# Mutating a nanobody against a bacterial cyclase

The starting design was a 123-residue nanobody (VHH) that sat against its target, a bacterial cyclase, through its CDR3 loop.

Target sequence: MVRMFVRHKVNDYAAWRKAYDDFEATRASLGASGHGVFRAADDPNDVTAWHDFDSLEKAQAFAGSDELRDAMGNAGVASPPDIWFTNPA

Starting nanobody: EVQLVESGGGLVKPGGSLRLSCAASGFTFSDYLMAWFRQAPGKEREFVSAISSDGTTEYADSVKGRFTISRDNAKNSLYLQMNSLRAEDTAVYYCAASKAWFGWRTRQIYTVWGQGTLVTVSS

Co-folded model of the target and the binder:
Amino acid sequence: MVRMFVRHKVNDYAAWRKAYDDFEATRASLGASGHGVFRAADDPNDVTAWHDFDSLEKAQAFAGSDELRDAMGNAGVASPPDIWFTNPA
Amino acid sequence: EVQLVESGGGLVKPGGSLRLSCAASGFTFSDYLMAWFRQAPGKEREFVSAISSDGTTEYADSVKGRFTISRDNAKNSLYLQMNSLRAEDTAVYYCAASKAWFGWRTRQIYTVWGQGTLVTVSS
């Protein structure tokens, strides 16, 4: 199990959150499970989210998917996302 | 099939220059995010620079202003021009490729790696 974290700025959190929530079924079809969404304590437009995958390979495929590219383009993301991958400790 | 092969490493004195090359095969080079990473003895592999399919570049702070990444899609080749080299630039340099279009500094988004070319900066 690999947890993928994504961090980026947003211009309008409510608009972004709606698009994020609307993408859930597609994320699941691409192998993502679980989620968490966090807003930075000193900047509520600095958003971090996570999703779990069965393997690093599946997480990489998701990160390179056309579906994710299209969703991120439509969601009003204000900065290039940072991504990192973790294993359970 | 899918392959990245680095070349151009060597021994150079501080303040010198080297140009690294990476030849790609087995995938549509022009569609990929390309990057250089490096690994010094006893350290983790670290991000050096990346260039997207449309030519947008990113650099680690430690190399900004001294290194220039470029690509030639017609030749399926990635390059790193390294100027004003310092002892701390000594490392094995790796070419890497990914279909991802963000997260460029993250080693784990890269799915294709070369074998590396050694750069030694020493008096």

The structures here were computed, not measured, so read every effect on binding as a prediction. Numbering runs sequentially along each chain rather than by an antibody scheme.

CDR3 spanned both helix and strand. On the helical side, binder A100 lay against target A63, W101 against target L68, R69 and M72, and T111 against target Q60, which also hydrogen-bonded to the backbone of binder Q108. Binder F102 bridged target L68, P81 and I83, while G103 made a backbone-to-backbone hydrogen bond with target P81. Binder T106, Q108 and I109 covered the target strand carrying I83 and F85.

Each variant was made from the best design so far, which I call the template.

## F102->Y

Binder F102 rested against target L68, P81 and I83, and tyrosine added a hydroxyl to its ring. Predicted binding was essentially unaffected, so the template stayed. Y102 touched target M72 and P81, while binder W101 lost target L68 and M72 and binder I109 lost target I83. Keeping an aromatic ring may have made that rearrangement tolerable.

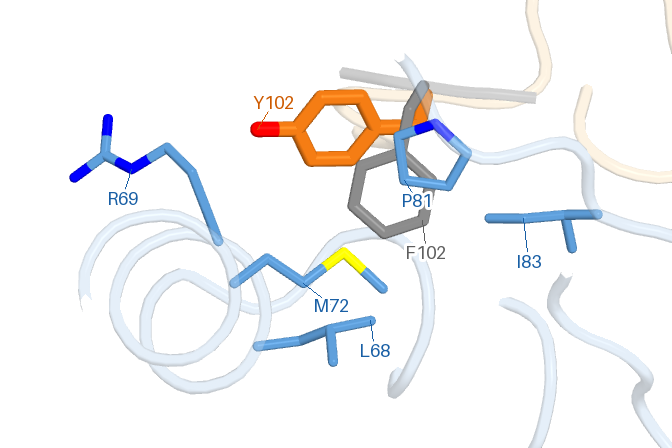
F102->Y, with the old side chain in gray, the new one in orange, and target L68, R69, M72, P81 and I83 in blue. The close-ups each come from a single predicted structure, whose polar contacts are dashed; the text counts only contacts that most of the models share.

## Y110->S

Binder Y110, late in CDR3, only grazed target Q60. Relative to the template, serine greatly weakened the predicted association. The variant could not be placed reliably on the target. So slight a contact does not explain the loss, though the ring may have supported the loop's shape.

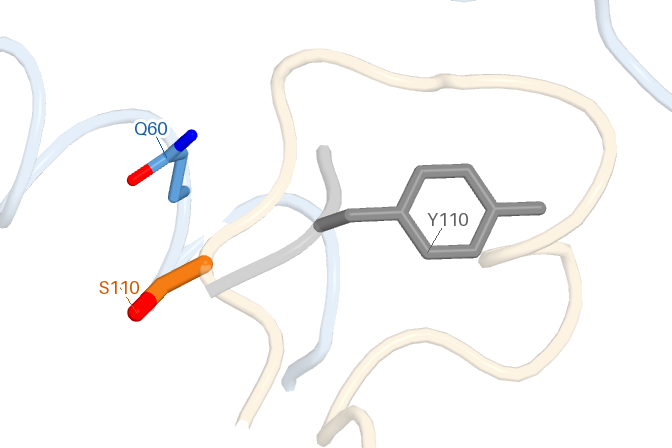
Y110->S beside target Q60.

## G103->Y

Binder G103 hydrogen-bonded to the backbone of target P81. With tyrosine there, predicted affinity fell. No dependable pose emerged, perhaps because this part of the loop needed glycine's small size or backbone freedom.

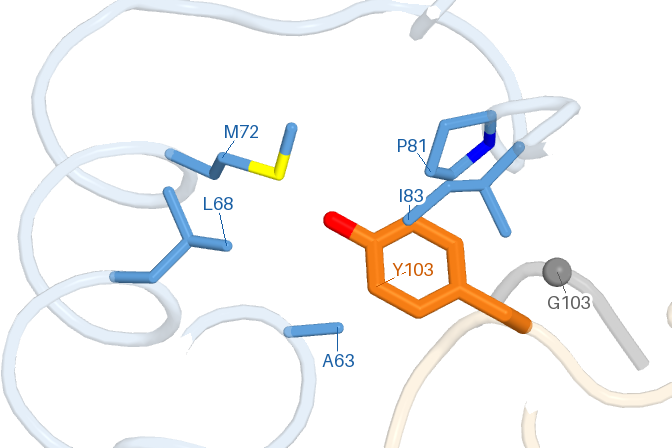
G103->Y with target A63, L68, M72, P81 and I83.

## Q108->V

Binder Q108 leaned on target F85 and bonded through its backbone to target Q60. Valine seemed to hurt modelled binding badly. The binding geometry was left uncertain, but a short, beta-branched side chain may neither reach the target's ring nor suit the local backbone.

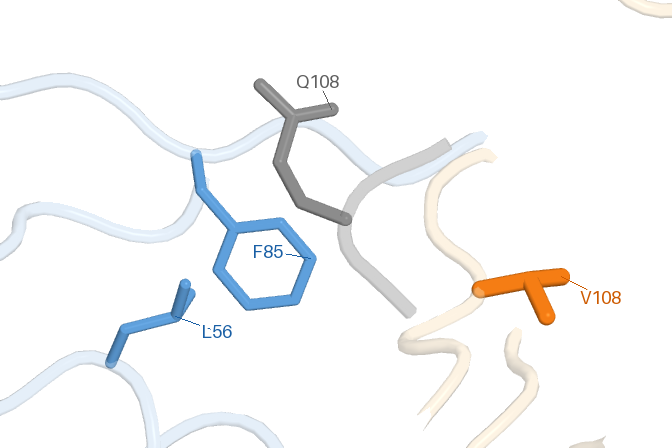
Q108->V, overlaid on the template's pose, near target L56 and F85.

## T111->V

Binder T111 sat against target Q60, and valine exchanged its hydroxyl for a methyl. Computed binding was about the same, and threonine was retained. V111 made the same contact, suggesting that shape mattered more here than the hydroxyl.

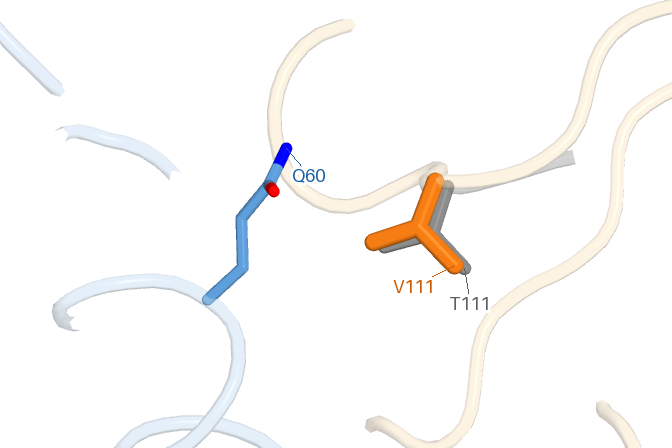
T111->V next to target Q60.

## W101->Y + Y110->K + T111->S

Binder W101 covered target L68, R69 and M72, while T111 touched target Q60 and Y110 skimmed it. Together, these mutations sharply weakened the predicted association. There was no trustworthy pose to inspect. Losing Y110 had been costly before, but its share here cannot be separated out.

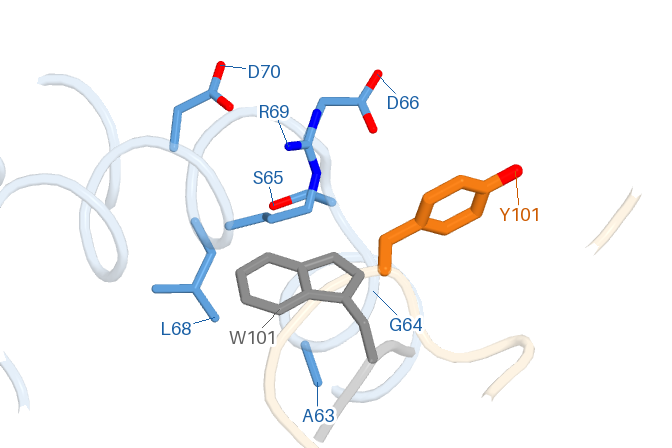
W101->Y near target G64, L68 and R69.

## W101->F + T106->G + Q108->E

Binder W101 lay on the target's L68, R69 and M72 patch. T106 hydrogen-bonded to the backbone of target I83 and touched I83 and F85, while Q108 engaged target Q60 and F85. For this variant, predicted affinity dropped below the template's. Its placement was unresolved. Glycine would remove the threonine hydroxyl and loosen the loop, which is one possible cause.

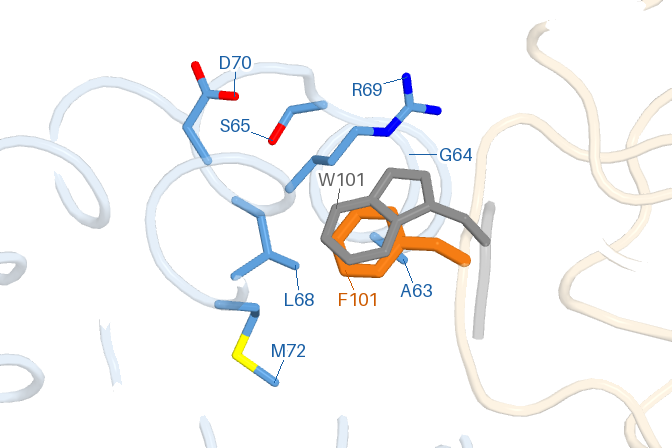
W101->F with target L68, R69, M72 and their neighbours.

## W101->F

Here the only mutation shrank the binder ring lying over target L68, R69 and M72. It seemed to help predicted binding, and this variant became the template. F101 kept the same partners, so the contacts do not explain the gain, although the smaller ring may have fitted more easily. The preceding loss therefore probably involved T106->G, Q108->E or the combination.

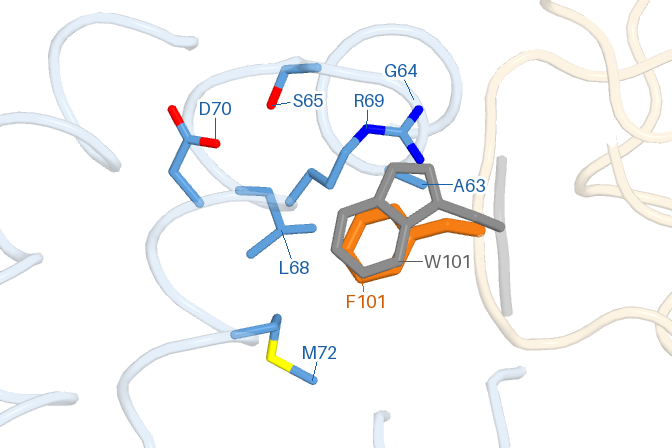
W101->F beside target G64, L68, R69 and M72.

## Q108->S

Binder Q108 still met target F85 with its side chain and target Q60 with its backbone. With serine, modelled binding suffered. The backbone hydrogen bond survived, but both S108 and binder T106 lost contact with target F85. A longer side chain probably helped keep that ring covered.

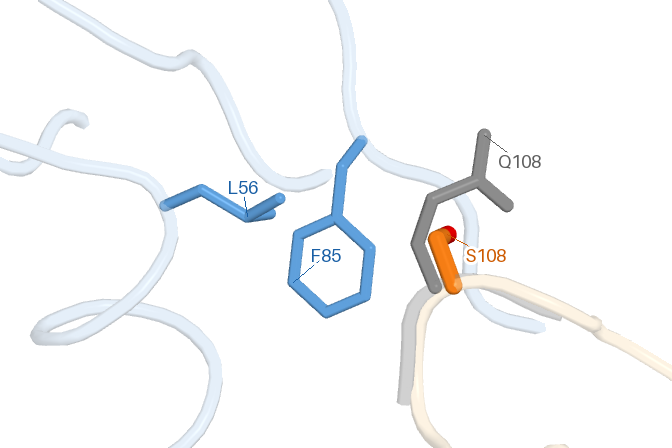
Q108->S near target L56 and F85.

## T106->N

Binder T106 bonded to the backbone of target I83 and nestled against I83 and F85. Asparagine did not appreciably alter the predicted association, and the template was kept. N106 preserved the hydrogen bond without the packing, and binder A100 and I109 lost target A63 and I83, respectively. A new hydrogen bond from binder Q108 to the backbone of target F85 may have compensated.

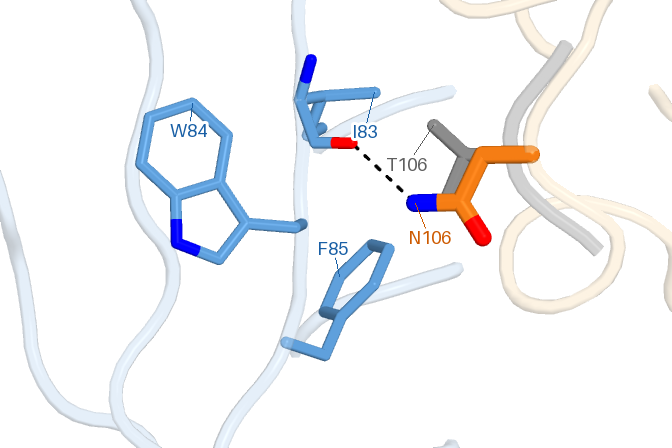
T106->N along target I83, W84 and F85.

## A100->I

The methyl of binder A100 touched target A63. With isoleucine, predicted affinity rose, and the mutation joined F101 in the template. I100 reached target Q60 as well as A63, and binder Q108 gained a hydrogen bond to the backbone of target F85. Meanwhile, binder F101 lost target L68 and M72, and F102 lost a contact with target V6. Fuller packing against the helix plausibly outweighed those losses.

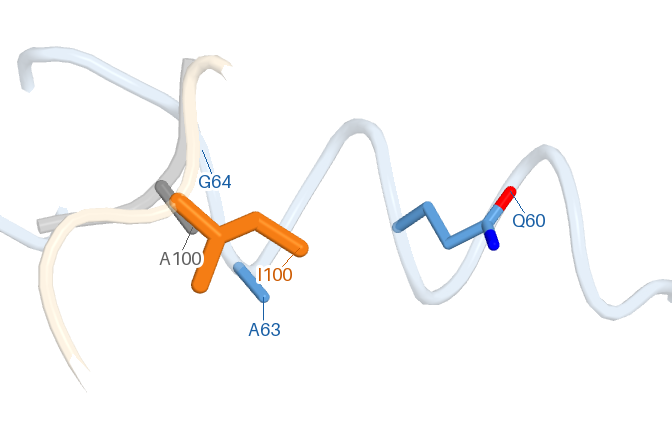
A100->I against target Q60, A63 and G64.

## K99->E + F102->S + T111->N

In this template, the backbone of binder K99 bonded to target R69, F102 contacted target L68, M72, P81 and I83, and T111 met target Q60. The combination appeared very damaging to computed binding. No reliable pose was found. Taking the ring out of a hydrophobic patch is a likely contributor, though it was not tested alone.

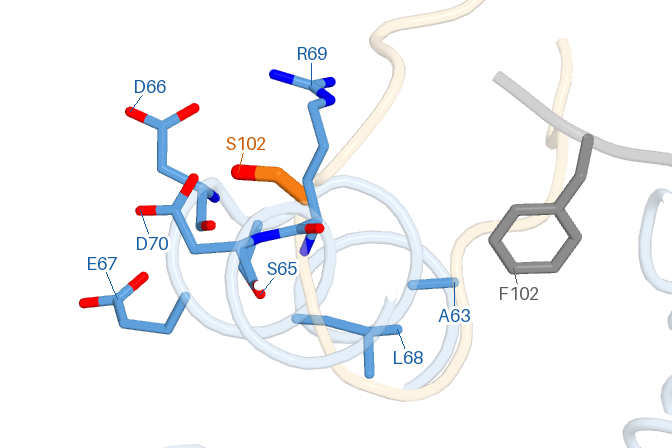
F102->S, overlaid on the template's pose, with target A63, L68, R69 and nearby residues.

## S53->T + W104->L + Q108->E

Neither binder S53, in CDR2, nor W104, in CDR3, touched the target consistently. Q108 lay against target F85, bonded to its backbone, and also held target Q60. Predicted binding improved, and all three mutations entered the template.

E108 kept the F85 packing and the Q60 bond but lost the bond to the F85 backbone, while binder T106 regained its hydrogen bond to target I83. Glutamate's similar length probably preserved the packing, but no single mutation can be credited with the gain.

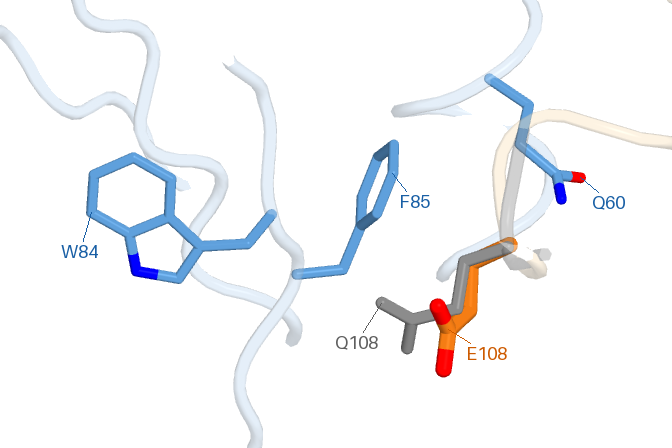
Q108->E with target Q60, W84 and F85.

## K99->R + F102->R + E108->D

Binder K99 bonded through its backbone to target R69, F102 rested on target P81 and I83, and E108 engaged target Q60 and F85. Relative to the template, the modelled association was much weaker. The complex had no well-defined arrangement. A charge in the hydrophobic site at 102 and a shorter reach at 108 could both have contributed.

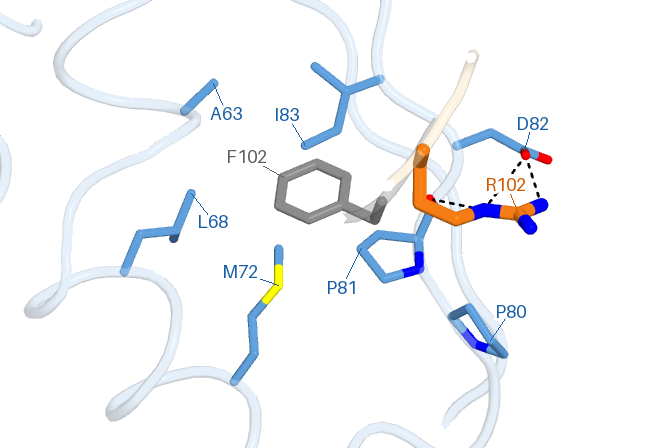
F102->R among target L68, M72, P81 and I83.

## F101->E + F102->Y + E108->Q

Binder F101 touched target R69, F102 touched target P81 and I83, and E108 met target Q60 and F85. This variant's predicted affinity fell. E101 hardly reached R69, despite their opposite charges. Y102 and Q108 added hydrogen bonds to the backbones of target A63 and F85, respectively, while binder T106 lost its bond to target I83. Losing the ring at 101 may have cost more than the new bonds returned.

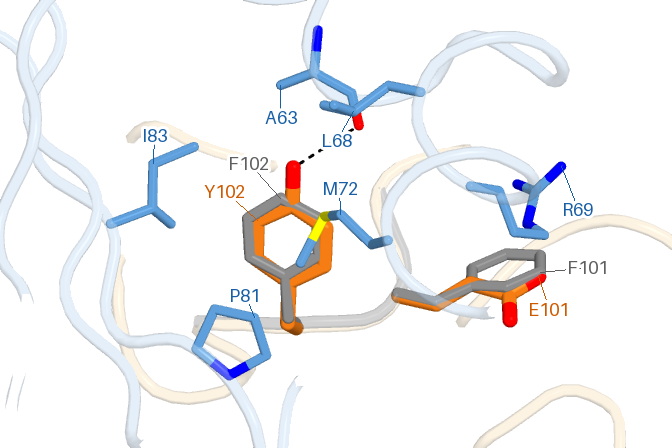
F102->Y and F101->E with target A63, R69, P81 and I83.

## F102->E + T106->V + Y110->S

Binder F102 sat on target P81 and I83, T106 bonded to the I83 backbone, and Y110 brushed target Q60. These mutations seemed to hurt predicted binding severely. No convincing pose remained, and each is a suspect: glutamate brought charge to a nonpolar site, valine lacked the bonding hydroxyl, and Y110->S had already been costly alone.

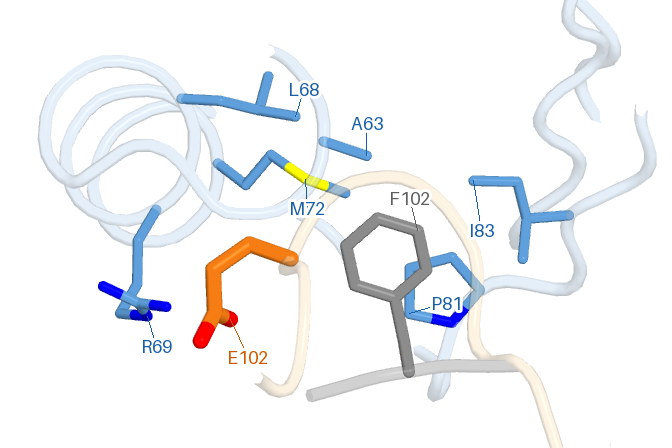
F102->E, overlaid on the template's pose, near target L68, M72, P81 and I83.

## I100->L

Binder I100 contacted target Q60 and A63, and leucine moved its branch point outward by one carbon. Computed binding suffered greatly. L100 touched target A63 and G64, leaving Q60, and binder K99 lost its backbone bond to target R69. Since the two side chains are isomers, the position apparently depended on shape as well as hydrophobic bulk.

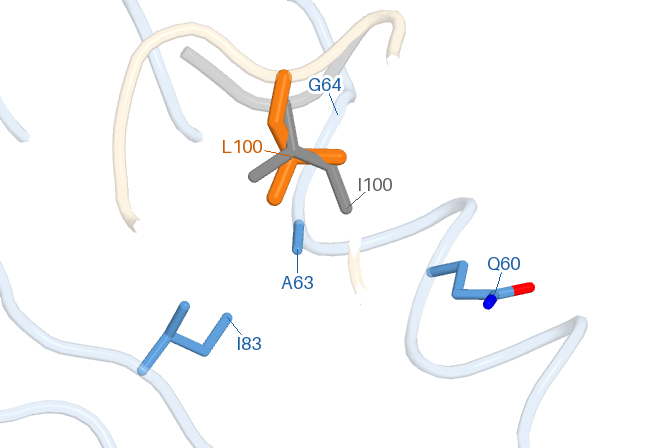
I100->L with target Q60, A63, G64 and I83.

## F101->W + L104->P + E108->Q

Binder F101 rested on target R69, L104 had no stable partner, and E108 met target Q60 and F85. This set strengthened the predicted association and became the template.

W101 spread across target G64, L68, R69 and M72, and Q108 kept the glutamate's contacts. Binder F102 gained target V6 and T106 gained packing against target I83 and F85, although K99 lost its bond to target R69. Proline may have stiffened the loop in a shape that accommodated tryptophan, which had earlier done less well than phenylalanine, but the effects were not isolated.

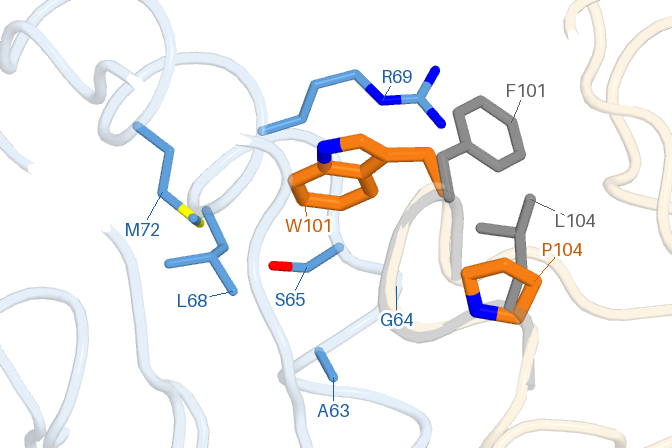
F101->W and L104->P with target G64, L68, R69 and M72.

## F102->I + G103->N + T106->D

Binder F102 contacted target V6, P81 and I83, and G103 lightly touched the latter two. T106 bonded to target I83 and lay against I83 and F85. Predicted affinity fell far below the template's.

I102 traded target V6 for D82, and N103 hydrogen-bonded to target D82 and the I83 backbone. However, D106 only grazed I83, and binder I109 lost target F85. The new polar contacts apparently could not replace the original fit along the strand.

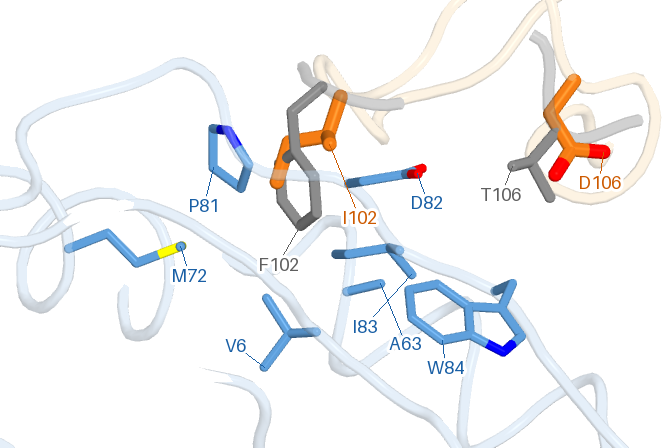
F102->I and T106->D with target V6, P81, D82 and I83.

## The best design and what this target wants

The best design came from F101->W + L104->P + E108->Q and was predicted to bind far better than the start, with a confidently modelled interface. Because positions 101 and 108 had reverted, its net mutations were S53->T + A100->I + W104->P.

Final nanobody: EVQLVESGGGLVKPGGSLRLSCAASGFTFSDYLMAWFRQAPGKEREFVSAISTDGTTEYADSVKGRFTISRDNAKNSLYLQMNSLRAEDTAVYYCAASKIWFGPRTRQIYTVWGQGTLVTVSS

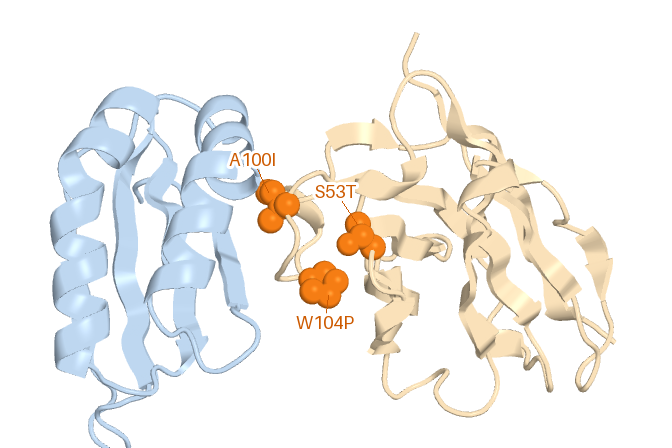
The final complex, with the target in pale blue, the binder in pale orange, and side chains that differ from the start as orange spheres.

On the helical side, the predictions favored isoleucine at binder position 100, against target Q60, A63 and G64, and an aromatic residue at 101, over target L68, R69 and M72. Both phenylalanine and tryptophan served at 101, in different backgrounds. They also favored a ring at 102, where phenylalanine reached target V6, P81 and I83 and tyrosine was tolerated.

Along the strand, they favored a neutral hydrogen-bond donor at binder 106 for the target I83 backbone, and the length of glutamine or glutamate at 108 to cover target F85 alongside binder I109. Threonine or valine suited 111, against target Q60. Binder G103 and Y110 were worth keeping despite their modest contacts, whereas T53 and P104 arrived only in combinations, so their individual value is unknown.

The predictions argued against leucine at 100, short side chains at 108, bulk at 103 and removal of the ring at 110. Every combination that put a charged or small polar residue at 101 or 102 also fared worse, even in a case where new hydrogen bonds formed nearby.